Biochemist: The target is S-adenosylmethionine decarboxylase proenzyme from a Calditrichota bacterium, possibly just one domain of it. The site is mostly a face of beta strands with neighboring loops, and the design is a three-helix minibinder of 66 residues.

Target: MNSPLGRHMLLELYQCPDNILDSIPAIEKNLLDIVDKINATFVSKSFHHFSPHGVSGVVVIAESHITIHSWPEHNYAAIDVFTCDESIDYKLVEDLMVEKFKSKKHQAQTIKRGEV

Starting binder: SIFEEYAEAALSMVELDKKLDENEITEEEFEELIRLIKLIYGPNDPLAIRLIADVKRIRANQKAQQ

Predicted starting complex, target first:
């Protein structure tokens, strides 16, 4: 019966096109589209592009956040989805991330946080 | 709430990433960046380890050019 306070999905995306991974506009569009599709409530965002390549970013939703760190030079991105909303379909989020970032190989794990 | 704390930490991490990349980060802010990465992902998580290694490499390169 006891539900955790939140869930942490750690998603590793491999074999993604580097042009997507190195573009704040592309990453932002992908993440905001996913937020809309899962009916989460957008709060704020922040992204930074590293020279010569790579992006760090966060999208804050009312229920928690999504972070991304990309290594376009390795066609790899790490995404963390952390939310307390039990209505969030983590498999849908995983599938949408894979689709939007055009990943050909991925790995996901879910960690429970705040069990009391 | 703990989730608001994680969200604030993530926003701060990106802002400190920006300061690091622009060579405008202080030593206190760099230590805070390391702390935030460990807080968000866990100190022993492979992503945290990789991120910490990357930001340390960037910082070391900056100091070598001063």
């Amino acid at each position: 019966m006891n539900s955790p306070l939140g869930r942490h999905m750690l998603l590793e995306l491999y074999q993604c096109p580097d042009n997507i991974l190195d573009s704040i506009p592309a990453i932002e569009k992908n993440l905001l589209d996913i937020v809309d599709k899962i009916n989460a409530t957008f709060v704020s965002k922040s992204f930074h592009h590293f020279s010569p390549h790579g992006v760090s970013g966060v999208v804050v939703i009312a229920e928690s956040h999504i972070t991304i760190h990309s290594w376009p030079e390795h066609n790899y991105a790490a995404i963390d989805v952390f939310t307390c909303d039990e209505s969030i379909d983590y498999k849908l989020v995983e599938d949408l991330m894979v689709e939007k970032f055009k990943s050909k190989k991925h790995q996901a794990q879910t960690i429970k946080r705040g069990e009391v | 709430s703990i989730f608001e704390e994680y969200a604030e930490a993530a926003l701060s991490m990106v802002e400190l990433d920006k300061k690091l990349d622009e060579n405008e980060i202080t030593e206190e802010e760099f230590e805070e960046l390391i702390r935030l990465i460990k807080l968000i992902y866990g100190p022993n998580d492979p992503l945290a380890i990789r991120l910490i290694a990357d930001v340390k490499r960037i910082r070391a390169n900056q100091k070598a050019q001063q």

Structural biologist: All structures here, and the effect of every change, come from computed predictions of the interface rather than measurements. Each round modifies the incumbent, the best design so far.

Biochemist: What does Y41F do in helix 2?

Structural biologist: It brings a large predicted loss. Binder Tyr41 hydrogen-bonds to target Thr67 and His69 and rests against Asp80. Phenylalanine keeps the ring but lacks the hydroxyl, and no reliable binding mode emerges, suggesting those bonds anchor the helix.

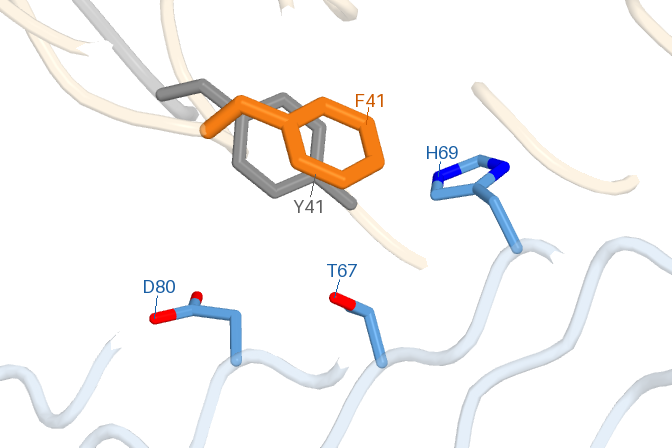
Y41F overlaid on the earlier pose, with the old side chain gray, the new orange, and target Thr67, His69 and Asp80 blue. In every panel, a dashed line is a polar contact in that particular model; a bond that most other predictions lack is treated as absent in the text.

Biochemist: And V14A together with L39V?

Structural biologist: The pair comes out far behind in the prediction. In helix 1, binder Val14 covers target Ser46, Phe47, Gly57 and Val58, while binder Leu39 in helix 2 only grazes target Arg113. Alanine may leave that strand surface underfilled, but the variant's placement is uncertain, and this round cannot separate the changes.

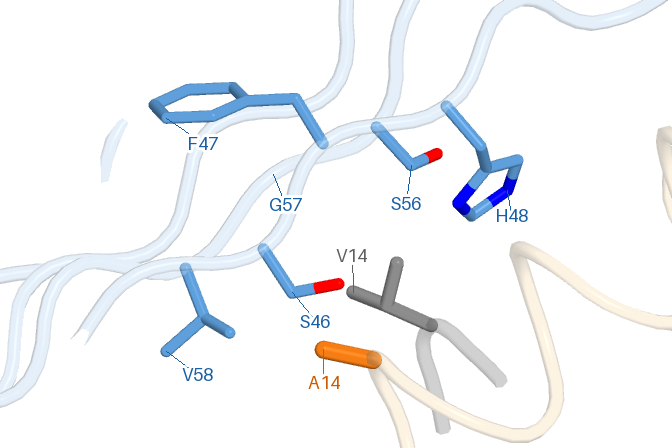
V14A beside target Ser46, Phe47, Gly57 and Val58.

Biochemist: What about E15D with I58V?

Structural biologist: Together they are computed to be strongly unfavorable. Binder Glu15 in helix 1 brushes target Ser46, and binder Ile58 in helix 3 leans on target Phe50. Neither shorter replacement holds a steady contact, so lost reach at either position could be responsible.

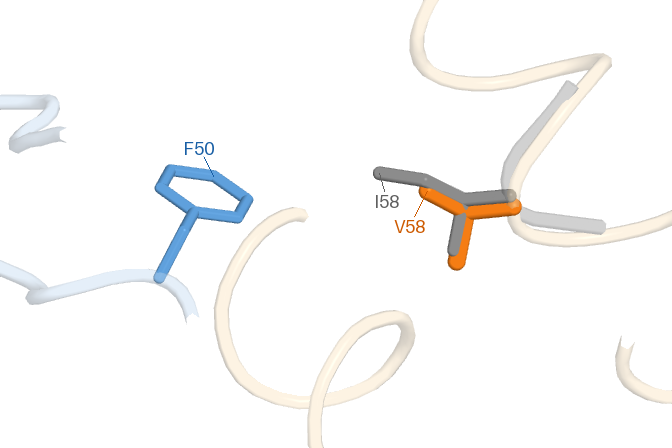
I58V beside target Phe50.

Biochemist: How does I40F fare in helix 2?

Structural biologist: It is predicted to weaken binding greatly. Binder Ile40 lightly touches target His8, Asp80 and Arg113, and the variant has no dependable pose. The ring may be too bulky, though such faint contacts don't establish the cause.

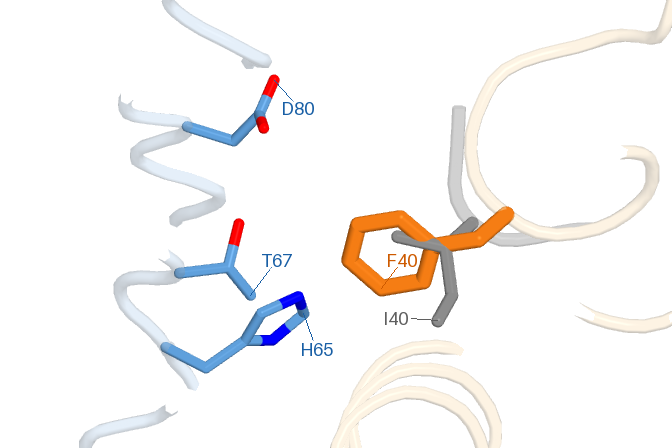
I40F near target His65, Thr67 and Asp80.

Biochemist: And L51T in helix 3?

Structural biologist: The predicted effect is strongly negative. Binder Leu51 lies against the rings of target His69 and Trp71. Threonine, shorter and more polar, probably covers them poorly, and the binder can no longer be placed with confidence.

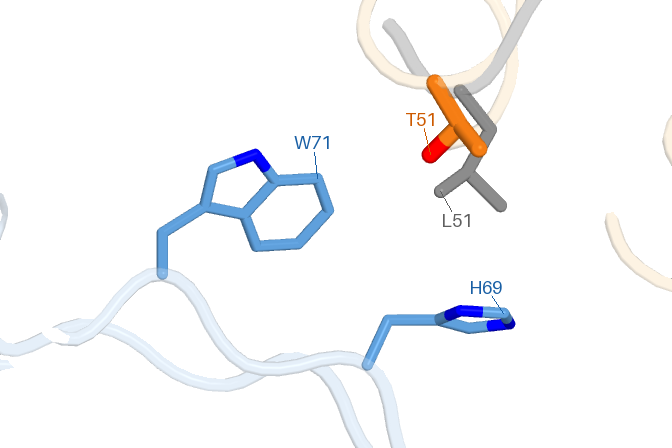
L51T overlaid on the earlier pose, with target His69 and Trp71.

Biochemist: What happens with D21F in helix 1?

Structural biologist: There is a large predicted loss. Binder Asp21 hydrogen-bonds to target His48 and nestles against it and Phe50. Phenylalanine cannot make that bond and needs more room, which may explain why no convincing complex forms.

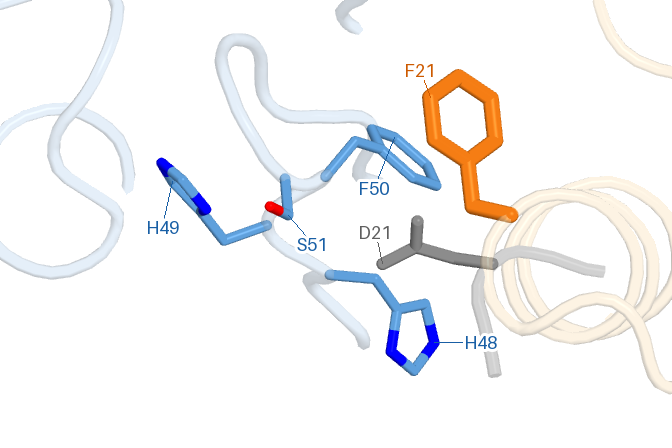
D21F near target His48, Phe50 and Ser51.

Biochemist: Suppose D21E is paired with D54N?

Structural biologist: That falls far behind in the prediction, with no trustworthy pose. Glutamate keeps the charge but may overreach target His48. Binder Asp54 in helix 3 hydrogen-bonds to target Trp71, and neutral asparagine may accept that bond less well. Either change could be responsible.

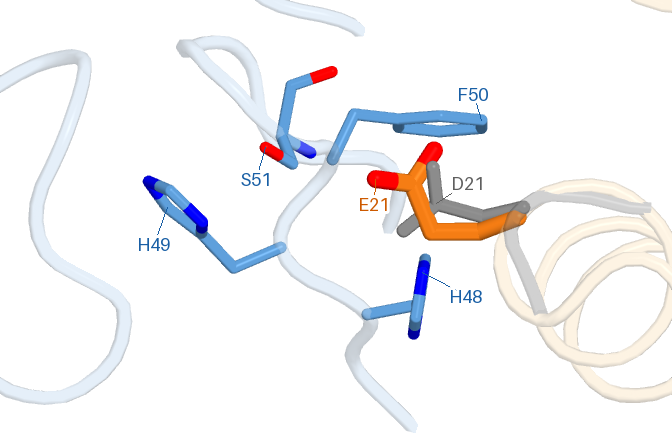
D21E overlaid on the earlier pose, with target His48 and Phe50.

Biochemist: What does L39V do alone?

Structural biologist: The prediction is essentially unchanged, so the starting design remains the incumbent. A glancing contact with target Arg113 becomes a backbone hydrogen bond, which needs no particular side chain. This tolerance points to V14A as the likely cause of the earlier paired loss.

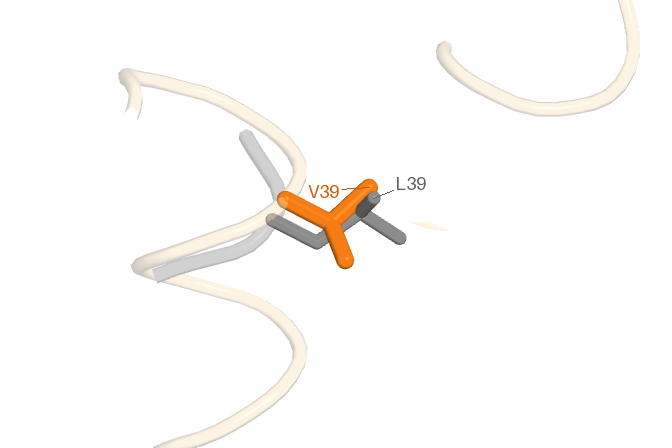
L39V, with no target residue close enough to be drawn.

Biochemist: How about L11E and K18Q, both in helix 1?

Structural biologist: They are computed to be unfavorable. Binder Leu11 covers target Val58 and Val60, and binder Lys18 lies along target His48. The variant sits differently, with its Glu11 against target Val43 and its Gln18 lacking a steady partner. A charge plausibly suits the valine patch poorly, but neither change is isolated.

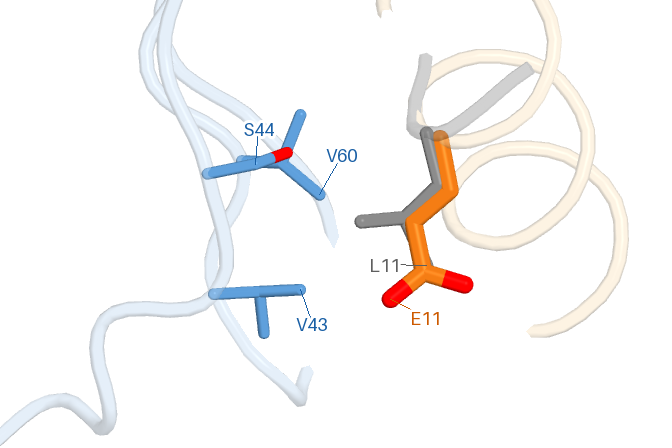
L11E with the old binder overlaid on the new pose, near target Val43, Ser44 and Val60.

Biochemist: And A10L with L51M?

Structural biologist: They are predicted to weaken binding sharply. Binder Ala10 in helix 1 sits against target Val58, where leucine may not fit, while methionine may match target His69 and Trp71 less well than binder Leu51 does. Without a reliable pose or separate variants, the cause stays open.

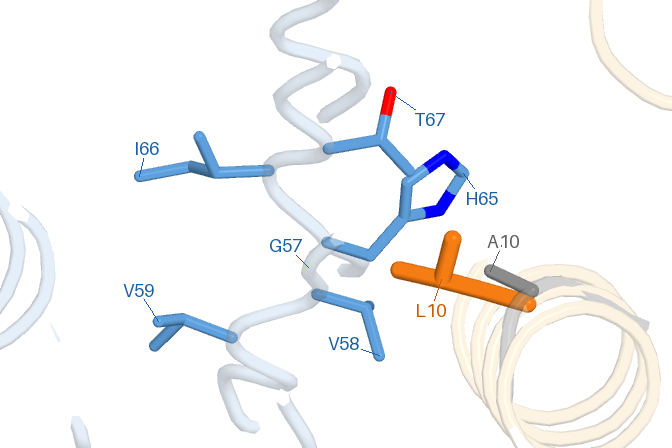
A10L overlaid on the earlier pose, near target Val58, His65 and Thr67.

Biochemist: What comes of Y6L in helix 1?

Structural biologist: It gives a predicted gain and becomes the incumbent. Binder Tyr6 touches target Phe82 and Arg113, hydrogen-bonding to the latter. Leucine keeps only the Phe82 contact. A smaller nonpolar side chain may settle more easily here, although the contacts alone don't explain the gain.

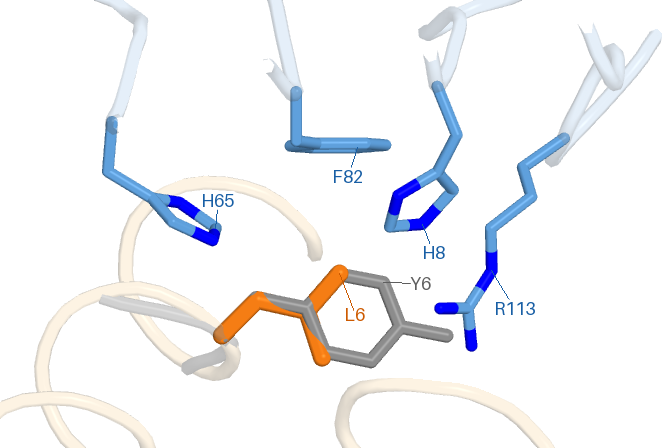
Y6L beside target Phe82 and Arg113.

Biochemist: On that background, what does D21P do?

Structural biologist: Its predicted effect is severely negative. In this incumbent, binder Asp21 hydrogen-bonds to both target His48 and the backbone of target Ser51. Proline's side chain can do neither and tends to distort helices, which fits the absence of a credible pose.

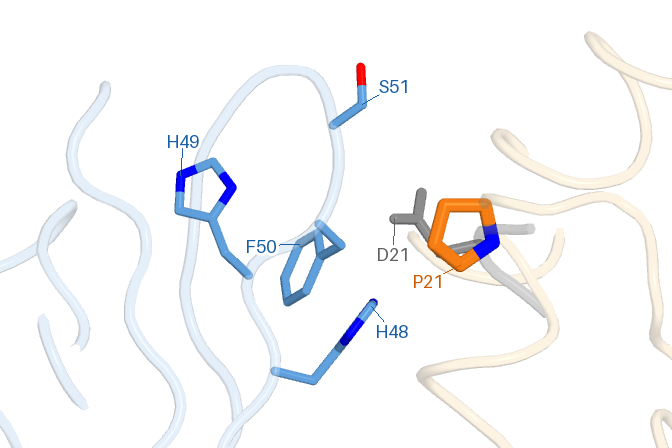
D21P near target His48, Phe50 and Ser51.

Biochemist: And D21V?

Structural biologist: It comes out behind in the prediction, though less so than proline. Valine touches target Ser51 but loses both hydrogen bonds. Elsewhere, binder Phe3, Ala7 and Glu15 pick up target Thr83, His65 and Ser46, respectively, while binder Leu6 leaves target Phe82 and binder Ile40 loses a backbone bond to target Arg113. The new contacts apparently don't compensate.

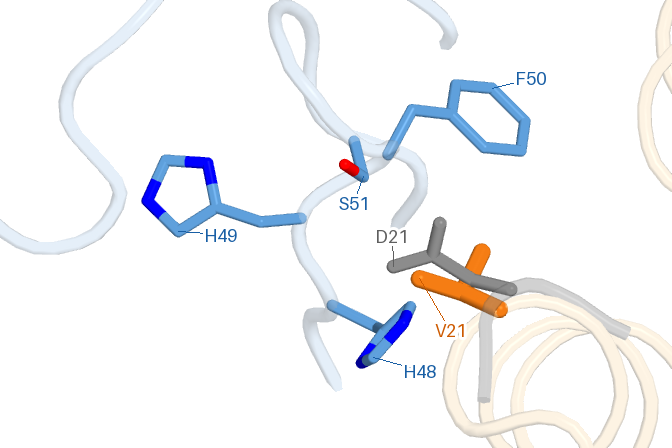
D21V near target His48, Phe50 and Ser51.

Biochemist: What about L47M in helix 3?

Structural biologist: That is a predicted loss. Binder Leu47 contacts target Trp71 and Ala78. Methionine keeps Ala78 but trades Trp71 for target Leu10, suggesting that covering the broad tryptophan ring matters more.

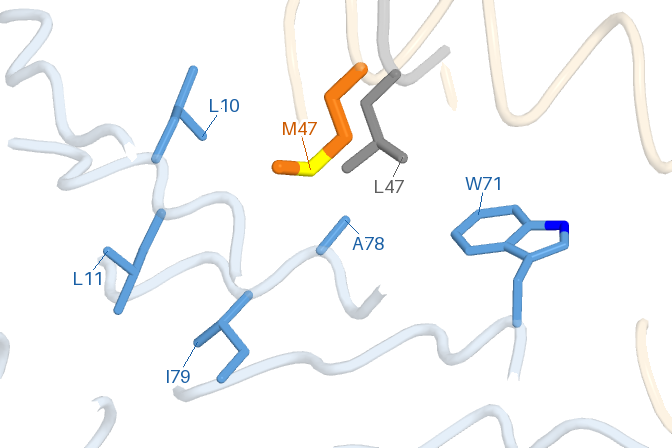
L47M among target Leu10, Trp71 and Ala78.

Biochemist: How does I2L fare, at the start of helix 1?

Structural biologist: It is computed to be favorable and joins Y6L in the incumbent. Binder Ile2 only skims target Phe82 and Arg113, whereas leucine settles against Phe82, perhaps because it branches farther from the backbone. Binder Glu15 also gains a hydrogen bond to target Ser46.

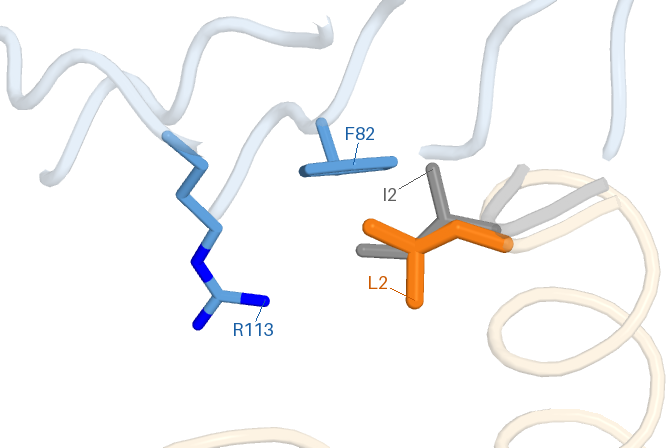
I2L beside target Phe82 and Arg113.

Biochemist: And F3M combined with L39F?

Structural biologist: The pair is predicted to strengthen binding, and both are carried forward. Binder Phe3 lies against target Glu63 and Ser64, while flexible methionine reaches target Phe82, Thr83 and Cys84, plausibly a better nonpolar match. Binder position 39 has no lasting target contact before or after, but the credit cannot be assigned to either change alone.

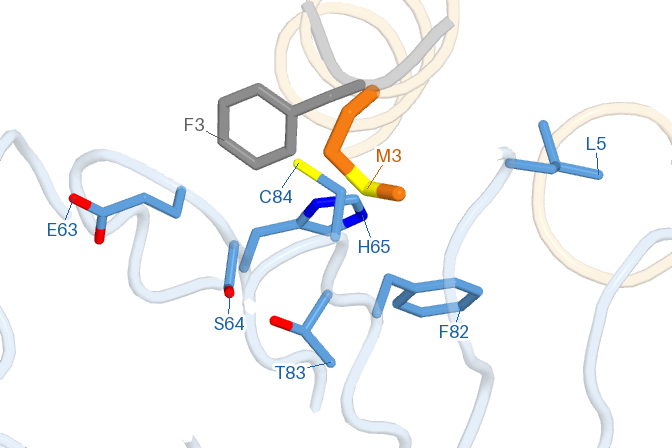
F3M near target Glu63, Ser64, Phe82, Thr83 and Cys84.

Biochemist: What does D17L do in helix 1?

Structural biologist: It comes out about level in the prediction, so the incumbent stays. Leucine keeps binder Asp17's contact with target Phe50 but drops its hydrogen bond to target Ser56. Bonds from binder Asp21 to the target's Ser51 backbone and binder Arg50 to target Tyr76 also disappear. Better nonpolar packing may offset those losses.

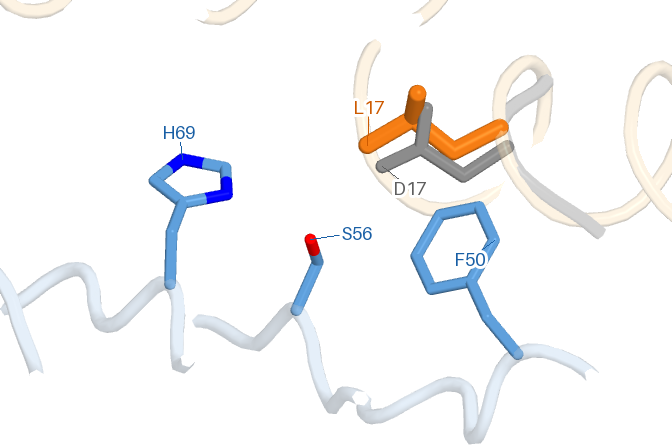
D17L beside target Phe50, Ser56 and His69.

Biochemist: Which design is best overall?

Structural biologist: The one carrying I2L, F3M, Y6L and L39F, which is far ahead of the start in the prediction and has a confidently modelled interface. In that complex, binder Leu2 rests on target Leu5, while binder Met3, Ile40 and Tyr41 meet target Phe82.

Its sequence: SLMEELAEAALSMVELDKKLDENEITEEEFEELIRLIKFIYGPNDPLAIRLIADVKRIRANQKAQQ

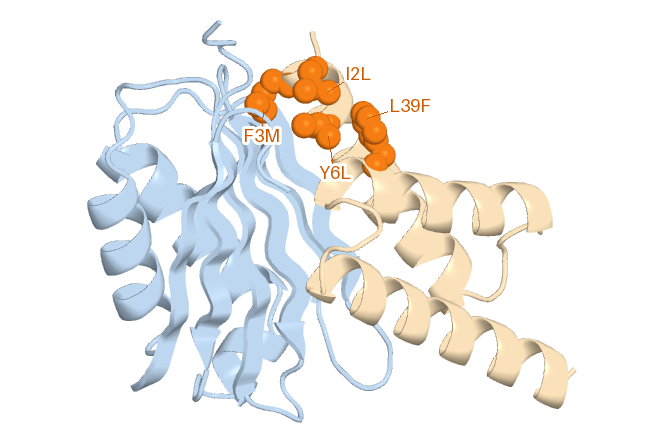
The final complex, with the target pale blue, the binder pale orange and the changed side chains as orange spheres.

Biochemist: So what does this target want from a binder?

Structural biologist: The predictions favor two polar anchors: binder Tyr41, bonding to target Thr67 and His69, and binder Asp21, bonding to target His48 and the Ser51 backbone. Around them they favor closely fitted nonpolar side chains, with binder Ala10, Leu11 and Val14 over the strands around target Val58, and binder Leu47 and Leu51 against target Trp71. Binder Asp54 and Ile58 also look worth keeping, though the evidence for them, as for positions 10, 11 and 14, comes from paired changes.

The predicted gains all involve the start of helix 1, near target Phe82, with leucine at 2 and 6 and, less certainly, methionine at 3. Binder positions 17 and 39 tolerate the nonpolar replacements tried. The predictions argue against removing the hydroxyl at 41, replacing Asp21, or putting phenylalanine at 40, methionine at 47 or a small polar residue at 51.